Client: Which surface of the target does this nanobody cover?

Consultant: A patch of helices and neighbouring loops and strands on 2-C-methyl-D-erythritol 4-phosphate cytidylyltransferase, where hydrophobic side chains lie among charged ones.

Client: The target sequence is: MDYQVVVLAAGQGRRMGAGENKVLLDLAGAPVIVHTLRVFETDPSCKGIVLVIRDDEKEQFRALVEDYRLKKVRTFAEGGKERQESVRSGLGVIKMDQKEIVLIHDGARPFITHREIARVTEAAAESGAALLAVPVKDTIKQVADFTVERTLERKSLWAAQTPQAFRLFLIRRAHQESLETHFMGTDDVSLVEQMGLPVKIVEGSYRNIKLTTPEDLVIAQTFLQRGEE

The starting nanobody is: EVQLVESGGGLVQPGGSLTLSCAASGSTSNINMMAWYRQAPGKKRELVAGILDTGYRMYMDSVKGRFTISRDNAKNSVYLQMNSLRAEDTAVYYCAAMYPGPDNPGILPLYWGQGTLVTVSS

Computed backbone of the complex, before any changes:
């Protein structure tokens, strides 16, 4: 199943405390973003990558794409203030048939596999919208003012991941409606949910972590050393 | 460029049934989704049911099990079978189609029919 992907690299790096864009940090001899882009570069079903970046990092990303020979990176898009605006920017530069599948993926998730990509792509082709997710393992507490209000029923809780996959027409419509209603979601499928439409879950892997803290880089090194998992 | 004409609305008792139909004409190739929306007085228009070009059917929660959407590709028509009607189903029902355009930078237009009134009243 052929697709194009919007990869987000526009900087949510403040969580790591250094003020630097976390996807540019080194992981086993290459920037995190290079590991992520290589997954799509080596996937025969990937027909193009839109890389969403900060404008002040454009020269750095151009050099990186050239140095690592990431030929499927066809277009850069300028990121917005919020993740949702960055996604909208990336979707706005795609030129594709509305029947095609678009994926939206965090640049900080380098351990996504071709099998998981294929599964979520196929689900979206059939039902319009799908995401990778994993069952929540930890007990989750609802809290107000540092006091537990209740424990949530864990069996029905899933942690959302990316890629999140869509028929292009559907996610474009969802973004238009979010502008009209001033809705801000926490992920991409939430815009489709806001339209009252169903979204399918595809079970992902606990290895598909988002690298948001310095401790995550240590875990990521371990994953690369084991290689076969 | 696509014209949508609804029919089948009317007055019906609670618990009754109606079938709405929508005929599409004009440039009807490549319609990605056909849908029924409804708008009750003083409320926003809301999606009731949709059918994708793959045949996948979608329903809002309050109509699941009572309404069925179907499509006749040969006639370029979509139908909404409404059973077990309730007073809160009273609304103007609109047929809609998402029709692709070339080089759309971010938004696909929706095409709308004129609407057909459904009144559920004893």
């Amino acid at each position: 199943m052929d697709y194009q992907v919007v990869v987000l690299a526009a900087g949510q790096g403040r969580r790591m405390g250094a003020g630097e864009n976390k996807v540019l940090l080194d992981l086993a001899g290459a920037p995190v973003i290079v590991h992520t882009l290589r997954v799509f570069e080596t996937d025969p079903s990937c027909k193009g990558i839109v890389l969403v970046i900060r404008d002040d990092e454009k020269e750095q990303f151009r050099a990186l794409v050239e140095d690592y020979r990431l030929k499927k990176v066809r277009t850069f898009a300028e990121g917005g203030k919020e993740r949702q605006e960055s996604v909208r920017s990336g979707l706005g530069v795609i030129k594709m048939d509305q029947k095609e599948i678009v994926l939206i993926h965090d640049g900080a998730r380098p351990f996504i596999t071709h099998r998981e990509i294929a599964r979520v792509t196929e689900a979206a082709a059939e039902s319009g919208a799908a995401l990778l997710a994993v069952p929540v393992k930890d007990t989750i507490k609802q809290v107000a003012d540092f006091t537990v209000e209740r424990t949530l029923e864990r069996k029905s809780l899933w942690a959302a991941q990316t890629p999140q996959a869509f028929r292009l027409f559907l996610i474009r419509r969802a973004h238009q409606e979010s502008l009209e209603t001033h809705f801000m979601g926490t992920d991409d499928v939430s815009l489709v949910e806001q339209m009252g439409l169903p979204v399918k879950i595809v079970e992902g892997s606990y290895r598909n972590i988002k690298l948001t803290t310095p401790e995550d880089l240590v875990i990521a090194q371990t994953f690369l050393q084991r290689g076969e998992e | 460029e696509v014209q949508l004409v609804e029919s089948g609305g009317g007055l019906v008792q609670p618990g009754g049934s109606l079938t709405l139909s929508c005929a599409a004409s004009g440039s009807t190739s490549n319609i990605n989704m056909m849908a029924w929306y409804r708008q009750a007085p003083g409320k926003k228009r809301e999606l009731v049911a949709g059918i994708l070009d793959t045949g996948y059917r979608m329903y809002m929660d309050s109509v699941k099990g009572r309404f069925t959407i179907s499509r006749d590709n040969a006639k370029n028509s979509v139908y909404l079978q409404m059973n077990s009607l309730r007073a809160e189903d009273t609304a103007v029902y609109y047929c809609a189609a998402m029709y692709p355009g070339p080089d759309n930078p971010g938004i696909l237009p929706l095409y709308w029919g004129q609407g057909t009134l459904v009144t559920v009243s004893s």

Consultant: Numbering runs sequentially along each chain, with no antibody scheme. The structures and binding effects are computed estimates that only experiments could confirm. Each variant is compared with the template, the best design so far.

Client: Does mutating the binder's Leu108 to Val, in CDR3, weaken binding?

Consultant: No, it is predicted to strengthen it greatly. Leucine rests against the target's Gln98 and Phe169. Valine keeps Phe169, trades Gln98 for Arg173, and adds backbone hydrogen bonds to Arg173 and Gln176. The shorter side chain probably lets the loop settle against that helix. This variant becomes the template.

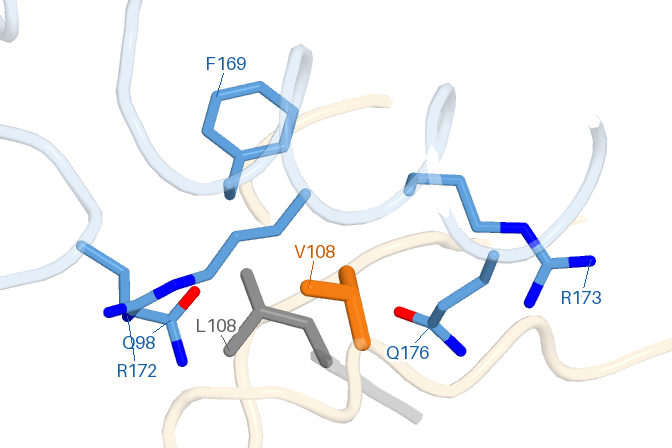
Leu108 to Val, with the old side chain gray, the new one orange, and target residues Gln98, Phe169, Arg172, Arg173 and Gln176 blue. Dashes in these pictures mark polar contacts in a single prediction; a bond that most other predictions lack is treated as absent in the text.

Client: Would Val108 to Ile make the binder better?

Consultant: Probably not; it looks worse in the prediction. Isoleucine retains valine's contacts and also reaches the target's Gln98. No lost contact explains the result, though the extra carbon may fit less comfortably. Valine stays.

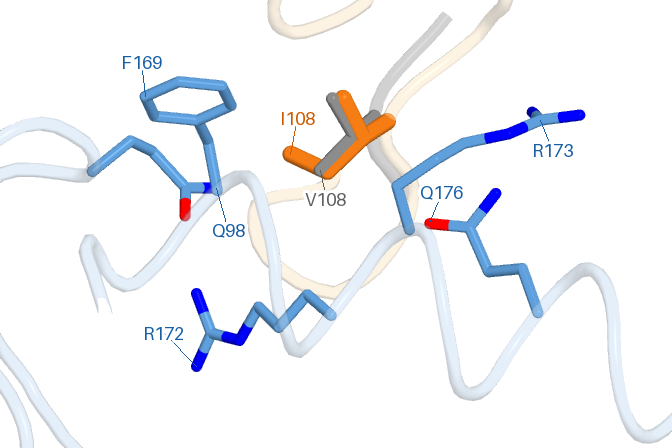
Val108 to Ile, beside target residues Gln98, Phe169 and Arg173.

Client: Say what Ile107 to His with Val108 to Tyr does to the interaction.

Consultant: It loosens the modelled interaction. In CDR3, histidine hydrogen-bonds to the target's Gln176, which isoleucine only grazes. Tyrosine lies against the target's Phe169 and Arg172 but lacks valine's backbone hydrogen bonds. The binder's Asn32 and Pro105 also lose contacts with target Lys99 and Arg172, respectively. The tyrosine ring may be too bulky, but neither mutation is tested alone, and neither is kept.

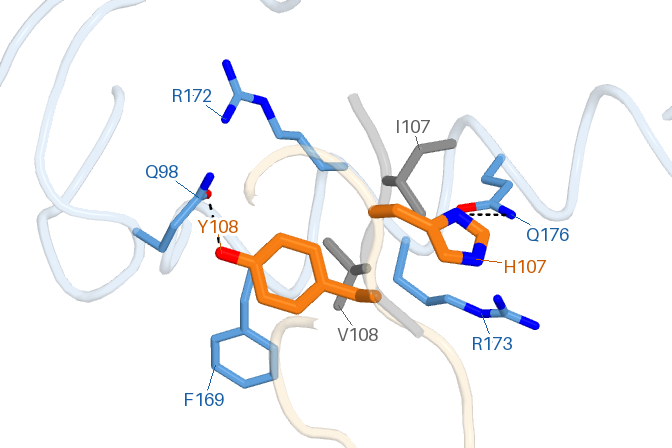
Ile107 to His and Val108 to Tyr, with target residues Phe169, Arg172, Arg173 and Gln176.

Client: Does the Asp53 to Thr variant show enhanced affinity over the template?

Consultant: No, predicted affinity is sharply diminished. This CDR2 aspartate forms a salt bridge with Arg167, on a target strand. Uncharged threonine cannot replace that pairing, which is the likely cause, although the variant cannot be placed reliably on the target. Aspartate stays.

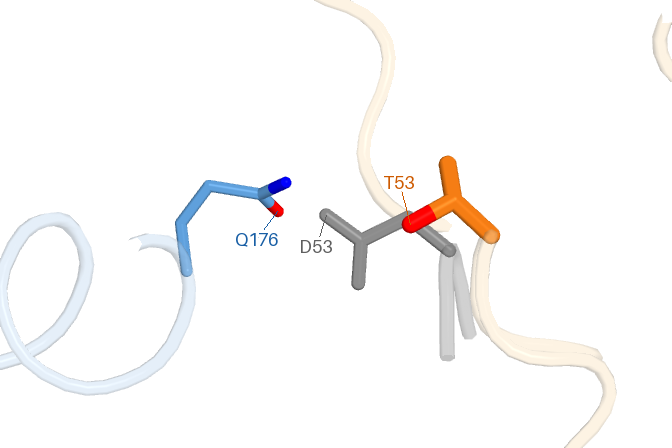
Asp53 to Thr, with the old binder laid onto the new pose and target residue Gln176 drawn.

Client: Should Asn30 to Phe with Tyr56 to Arg be avoided?

Consultant: Yes, expected binding drops steeply, so both are left out. In the template, Asn30 in CDR1 brushes the target's Lys99, and Tyr56 in CDR2 leans on target Ser127. The variant's binding geometry is too uncertain to read. Losing the tyrosine ring could matter, but so could adding the phenylalanine.

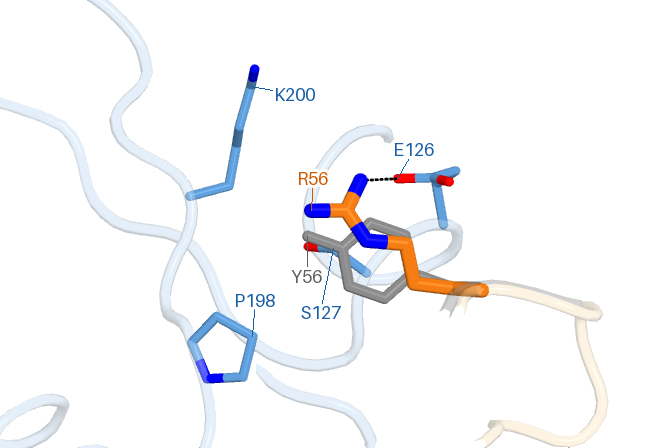
Tyr56 to Arg, with target residues Glu126, Ser127, Pro198 and Lys200.

Client: Does Val108 to Asp weaken binding?

Consultant: Yes, it is predicted to. Aspartate still meets the target's Phe169 but gives up the packing against Arg173 and both backbone hydrogen bonds. The binder's Asn32, Met98 and Pro105 lose contacts with target Lys99, Arg173 and Arg172, respectively, though Pro105 picks up target Gly92. A carboxylate is probably costly to bury beside an aromatic ring, even with arginines nearby. The template keeps valine.

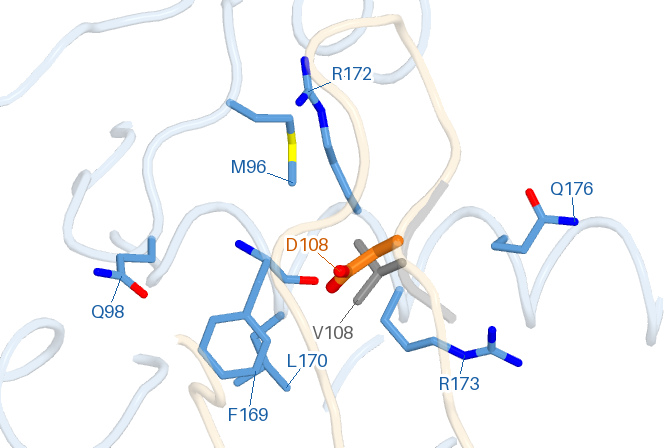
Val108 to Asp, among target residues Gln98, Phe169, Arg172, Arg173 and Gln176.

Client: Would Asn32 to Val, in CDR1, make the binder better?

Consultant: Probably, yes; computed binding improves. Both side chains sit against the target's Lys99 and Phe169. With the partners unchanged, a plausible explanation is that a small nonpolar group suits the aromatic ring and lysine's hydrocarbon stem better than an amide does. Val32 joins the template.

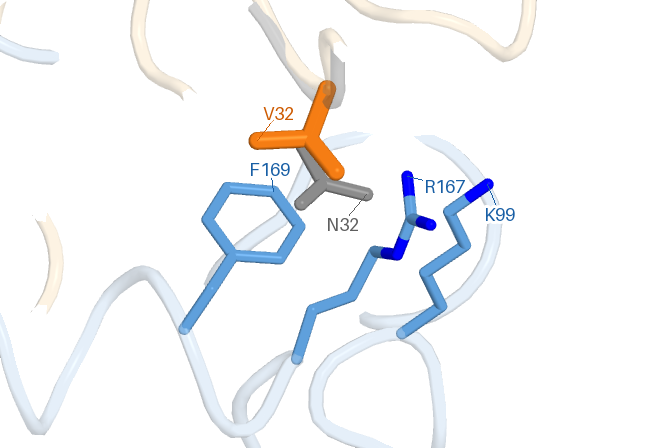
Asn32 to Val, with target residues Lys99, Arg167 and Phe169.

Client: What does Asn104 to Thr, in CDR3, do to the interaction?

Consultant: Nothing notable; the modelled interaction holds. Asparagine hydrogen-bonds to the target's Arg172, whereas threonine only skims target Gln98. That bond seems to contribute little, perhaps because water can take its place. The template is unchanged.

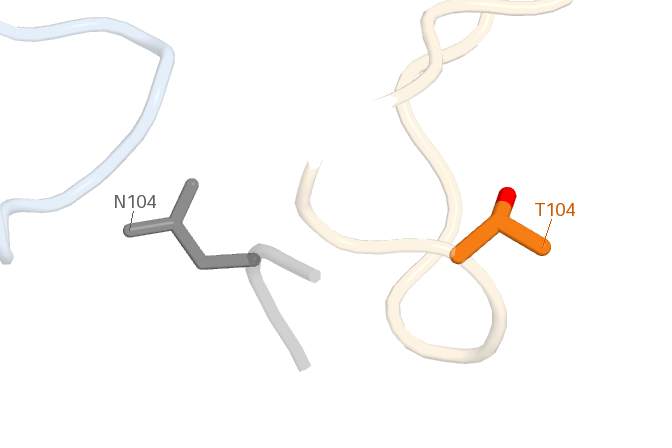
Asn104 to Thr, with the old binder laid onto the new pose and no target residue near enough to draw.

Client: Does the Leu110 to Gln variant show enhanced affinity?

Consultant: No, expected affinity is comparable. In the template, this CDR3 leucine makes only light contact with the target's Arg173, and glutamine is similarly loose against Arg173 and Glu177. So marginal a contact apparently tolerates either chemistry. Leucine stays.

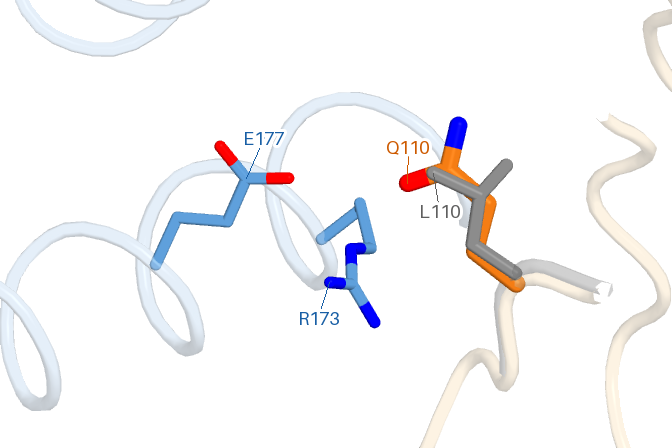
Leu110 to Gln, beside target residues Arg173 and Glu177.

Client: Should Ser29 to Gln with Val32 to Ile, both in CDR1, be avoided?

Consultant: Yes, predicted binding falls a long way. Serine grazes the target's Lys99, while glutamine finds no lasting partner. Isoleucine keeps valine's contacts with target Lys99 and Phe169. Elsewhere, the binder's Met33 parts from target Leu197, and the binder's Val108 loses its packing against Arg173 and its backbone bond to Gln176. The larger residues may shift the whole binder, but their effects cannot be separated here. Neither is kept.

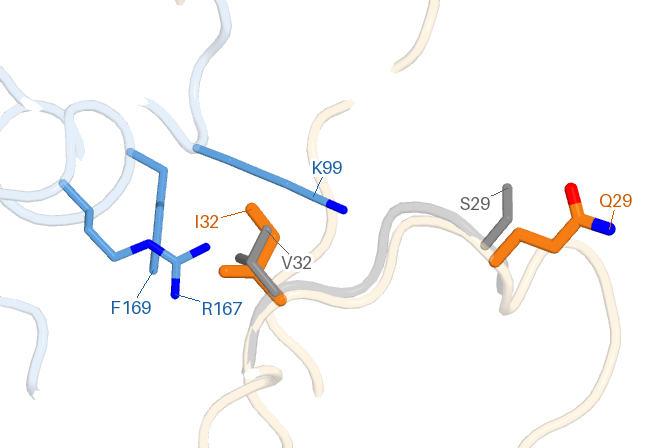
Ser29 to Gln and Val32 to Ile, with target residues Lys99, Arg167 and Phe169.

Client: Does Met98 to Gln with Leu110 to Tyr, in the binder's CDR3, weaken binding?

Consultant: Yes, greatly, according to the prediction. Glutamine stays against the target's Phe169 and replaces methionine's packing against Arg173 with a hydrogen bond. Tyrosine both lies against and hydrogen-bonds to that arginine, which leucine only brushes. New contacts also form with the target's Gln98 and Lys99. However, the binder's Met33 loses target Leu197, and its Val108 loses Phe169 and the backbone bond to Arg173. The polar gains apparently cannot repay those losses, and both mutations are dropped.

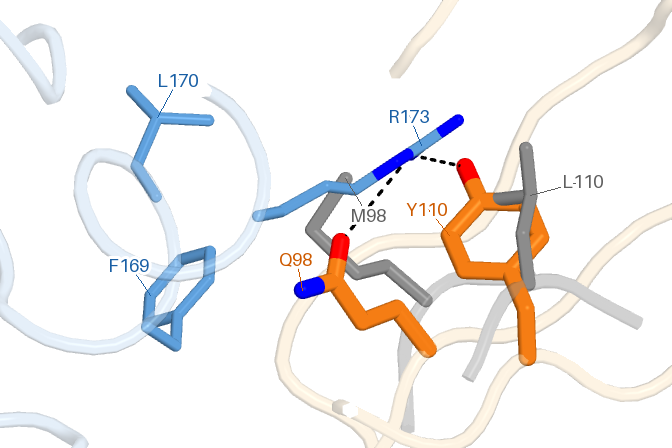
Met98 to Gln and Leu110 to Tyr, with target residues Phe169, Leu170 and Arg173.

Client: Would Asn30 to Asp with Val32 to Ile make the binder better?

Consultant: Probably not; computed binding looks worse. Position 30 still only skims the target's Lys99, and position 32 still meets Lys99 and Phe169, so the contacts offer no explanation. Both variants carrying Ile32 fare worse, which suggests limited room there, but each has a second mutation. The template stands.

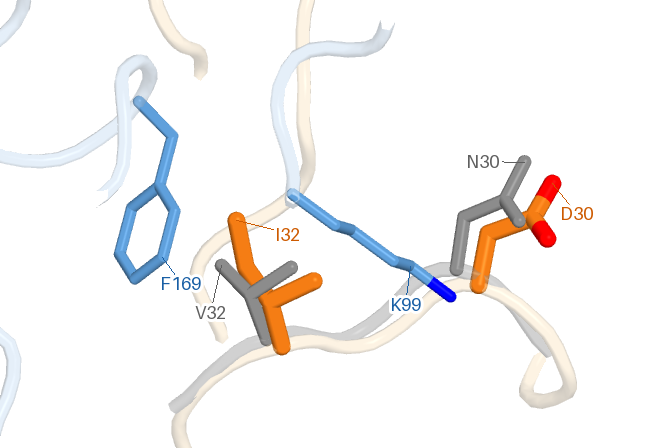
Asn30 to Asp and Val32 to Ile, beside target residues Lys99 and Phe169.

Client: Say what Asn104 to Ser does to the interaction.

Consultant: Nothing notable; it is expected to hold. Like threonine, serine gives up the hydrogen bond to the target's Arg172 and just grazes target Gln98, again suggesting that the bond is dispensable. Asparagine remains.

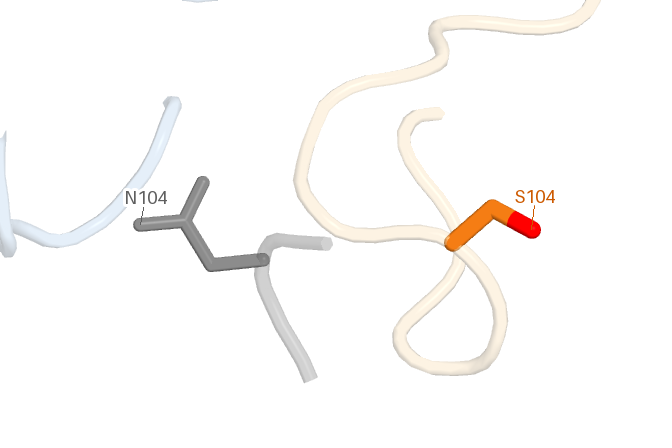
Asn104 to Ser, with the old binder laid onto the new pose and no target residue close enough to show.

Client: Does the variant with Thr54 to Asn and Pro100 to Ala show enhanced affinity?

Consultant: Yes, predicted affinity is enhanced. In CDR2, threonine hydrogen-bonds to the backbone of the target's Glu126, while asparagine reaches the backbones of both Ala125 and Glu126. In CDR3, alanine keeps proline's contact with target Gln98 but lets go of Phe169, and the binder's Met98 gains target Leu170. The longer amide, a less constrained loop, or both could be responsible. The pair enters the template.

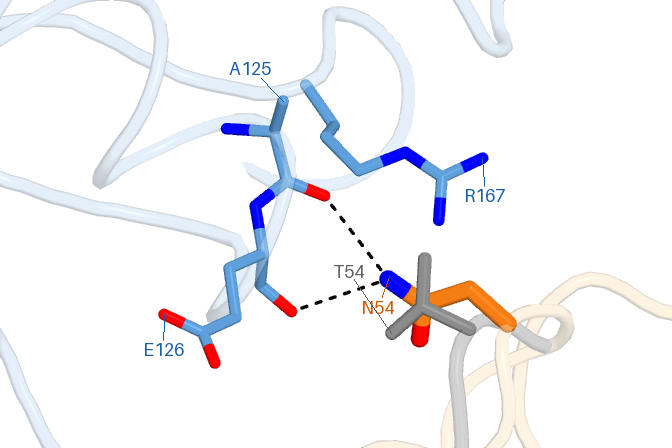
Thr54 to Asn, with target residues Ala125, Glu126 and Arg167.

Client: Should Ser29 to Ile be avoided?

Consultant: Not necessarily; it is neutral in the prediction. Either side chain makes only glancing contact with the target's Lys99, so the added hydrophobic bulk probably has little to rest against. Serine stays.

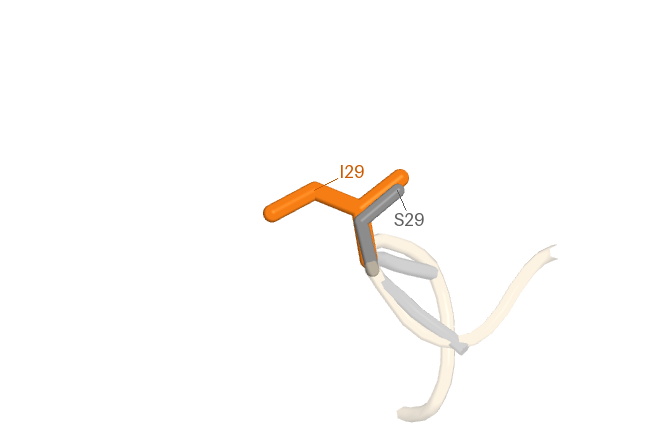
Ser29 to Ile, with no target residue near enough to draw.

Client: Which design ranks highest overall?

Consultant: The one combining Asn32 to Val, Thr54 to Asn, Pro100 to Ala and Leu108 to Val. It is predicted to bind far better than the start, and its interface is modelled with confidence.

Its sequence is: EVQLVESGGGLVQPGGSLTLSCAASGSTSNIVMMAWYRQAPGKKRELVAGILDNGYRMYMDSVKGRFTISRDNAKNSVYLQMNSLRAEDTAVYYCAAMYAGPDNPGIVPLYWGQGTLVTVSS

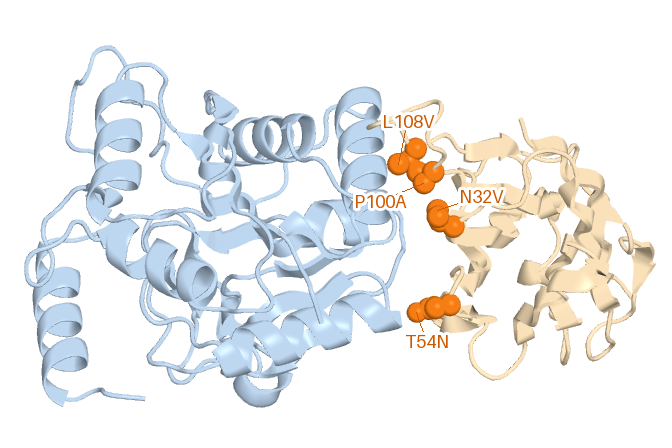
The whole final complex, with the target pale blue, the binder pale orange, and side chains that differ from the start as orange spheres.

Client: What does this target want from a binder?

Consultant: The predictions favor compact nonpolar side chains around the target's Phe169. Valine does best among the residues tried at binder positions 32 and 108, the latter also making backbone hydrogen bonds to the target helix, while the binder's Met98 covers target Phe169, Leu170 and Arg173.

In CDR2, they favor aspartate at 53 to pair with the target's Arg167, and asparagine at 54 to bond with the target backbone, though that asparagine is assessed only alongside Ala100. In the best design, the binder's Tyr56 lies against target Glu126 and Ser127 and hydrogen-bonds to Lys200. The binder's Met33, Leu47 and Met58 cover the target's Leu197 and Pro198 loop.

Binder positions 29, 104 and 110 tolerate the single mutations tried, without gain. The predictions argue against removing the charge at 53 or putting larger or charged residues at 108. Less certainly, since these mutations come only in pairs, they also count against isoleucine at 32, arginine at 56 and glutamine at 98.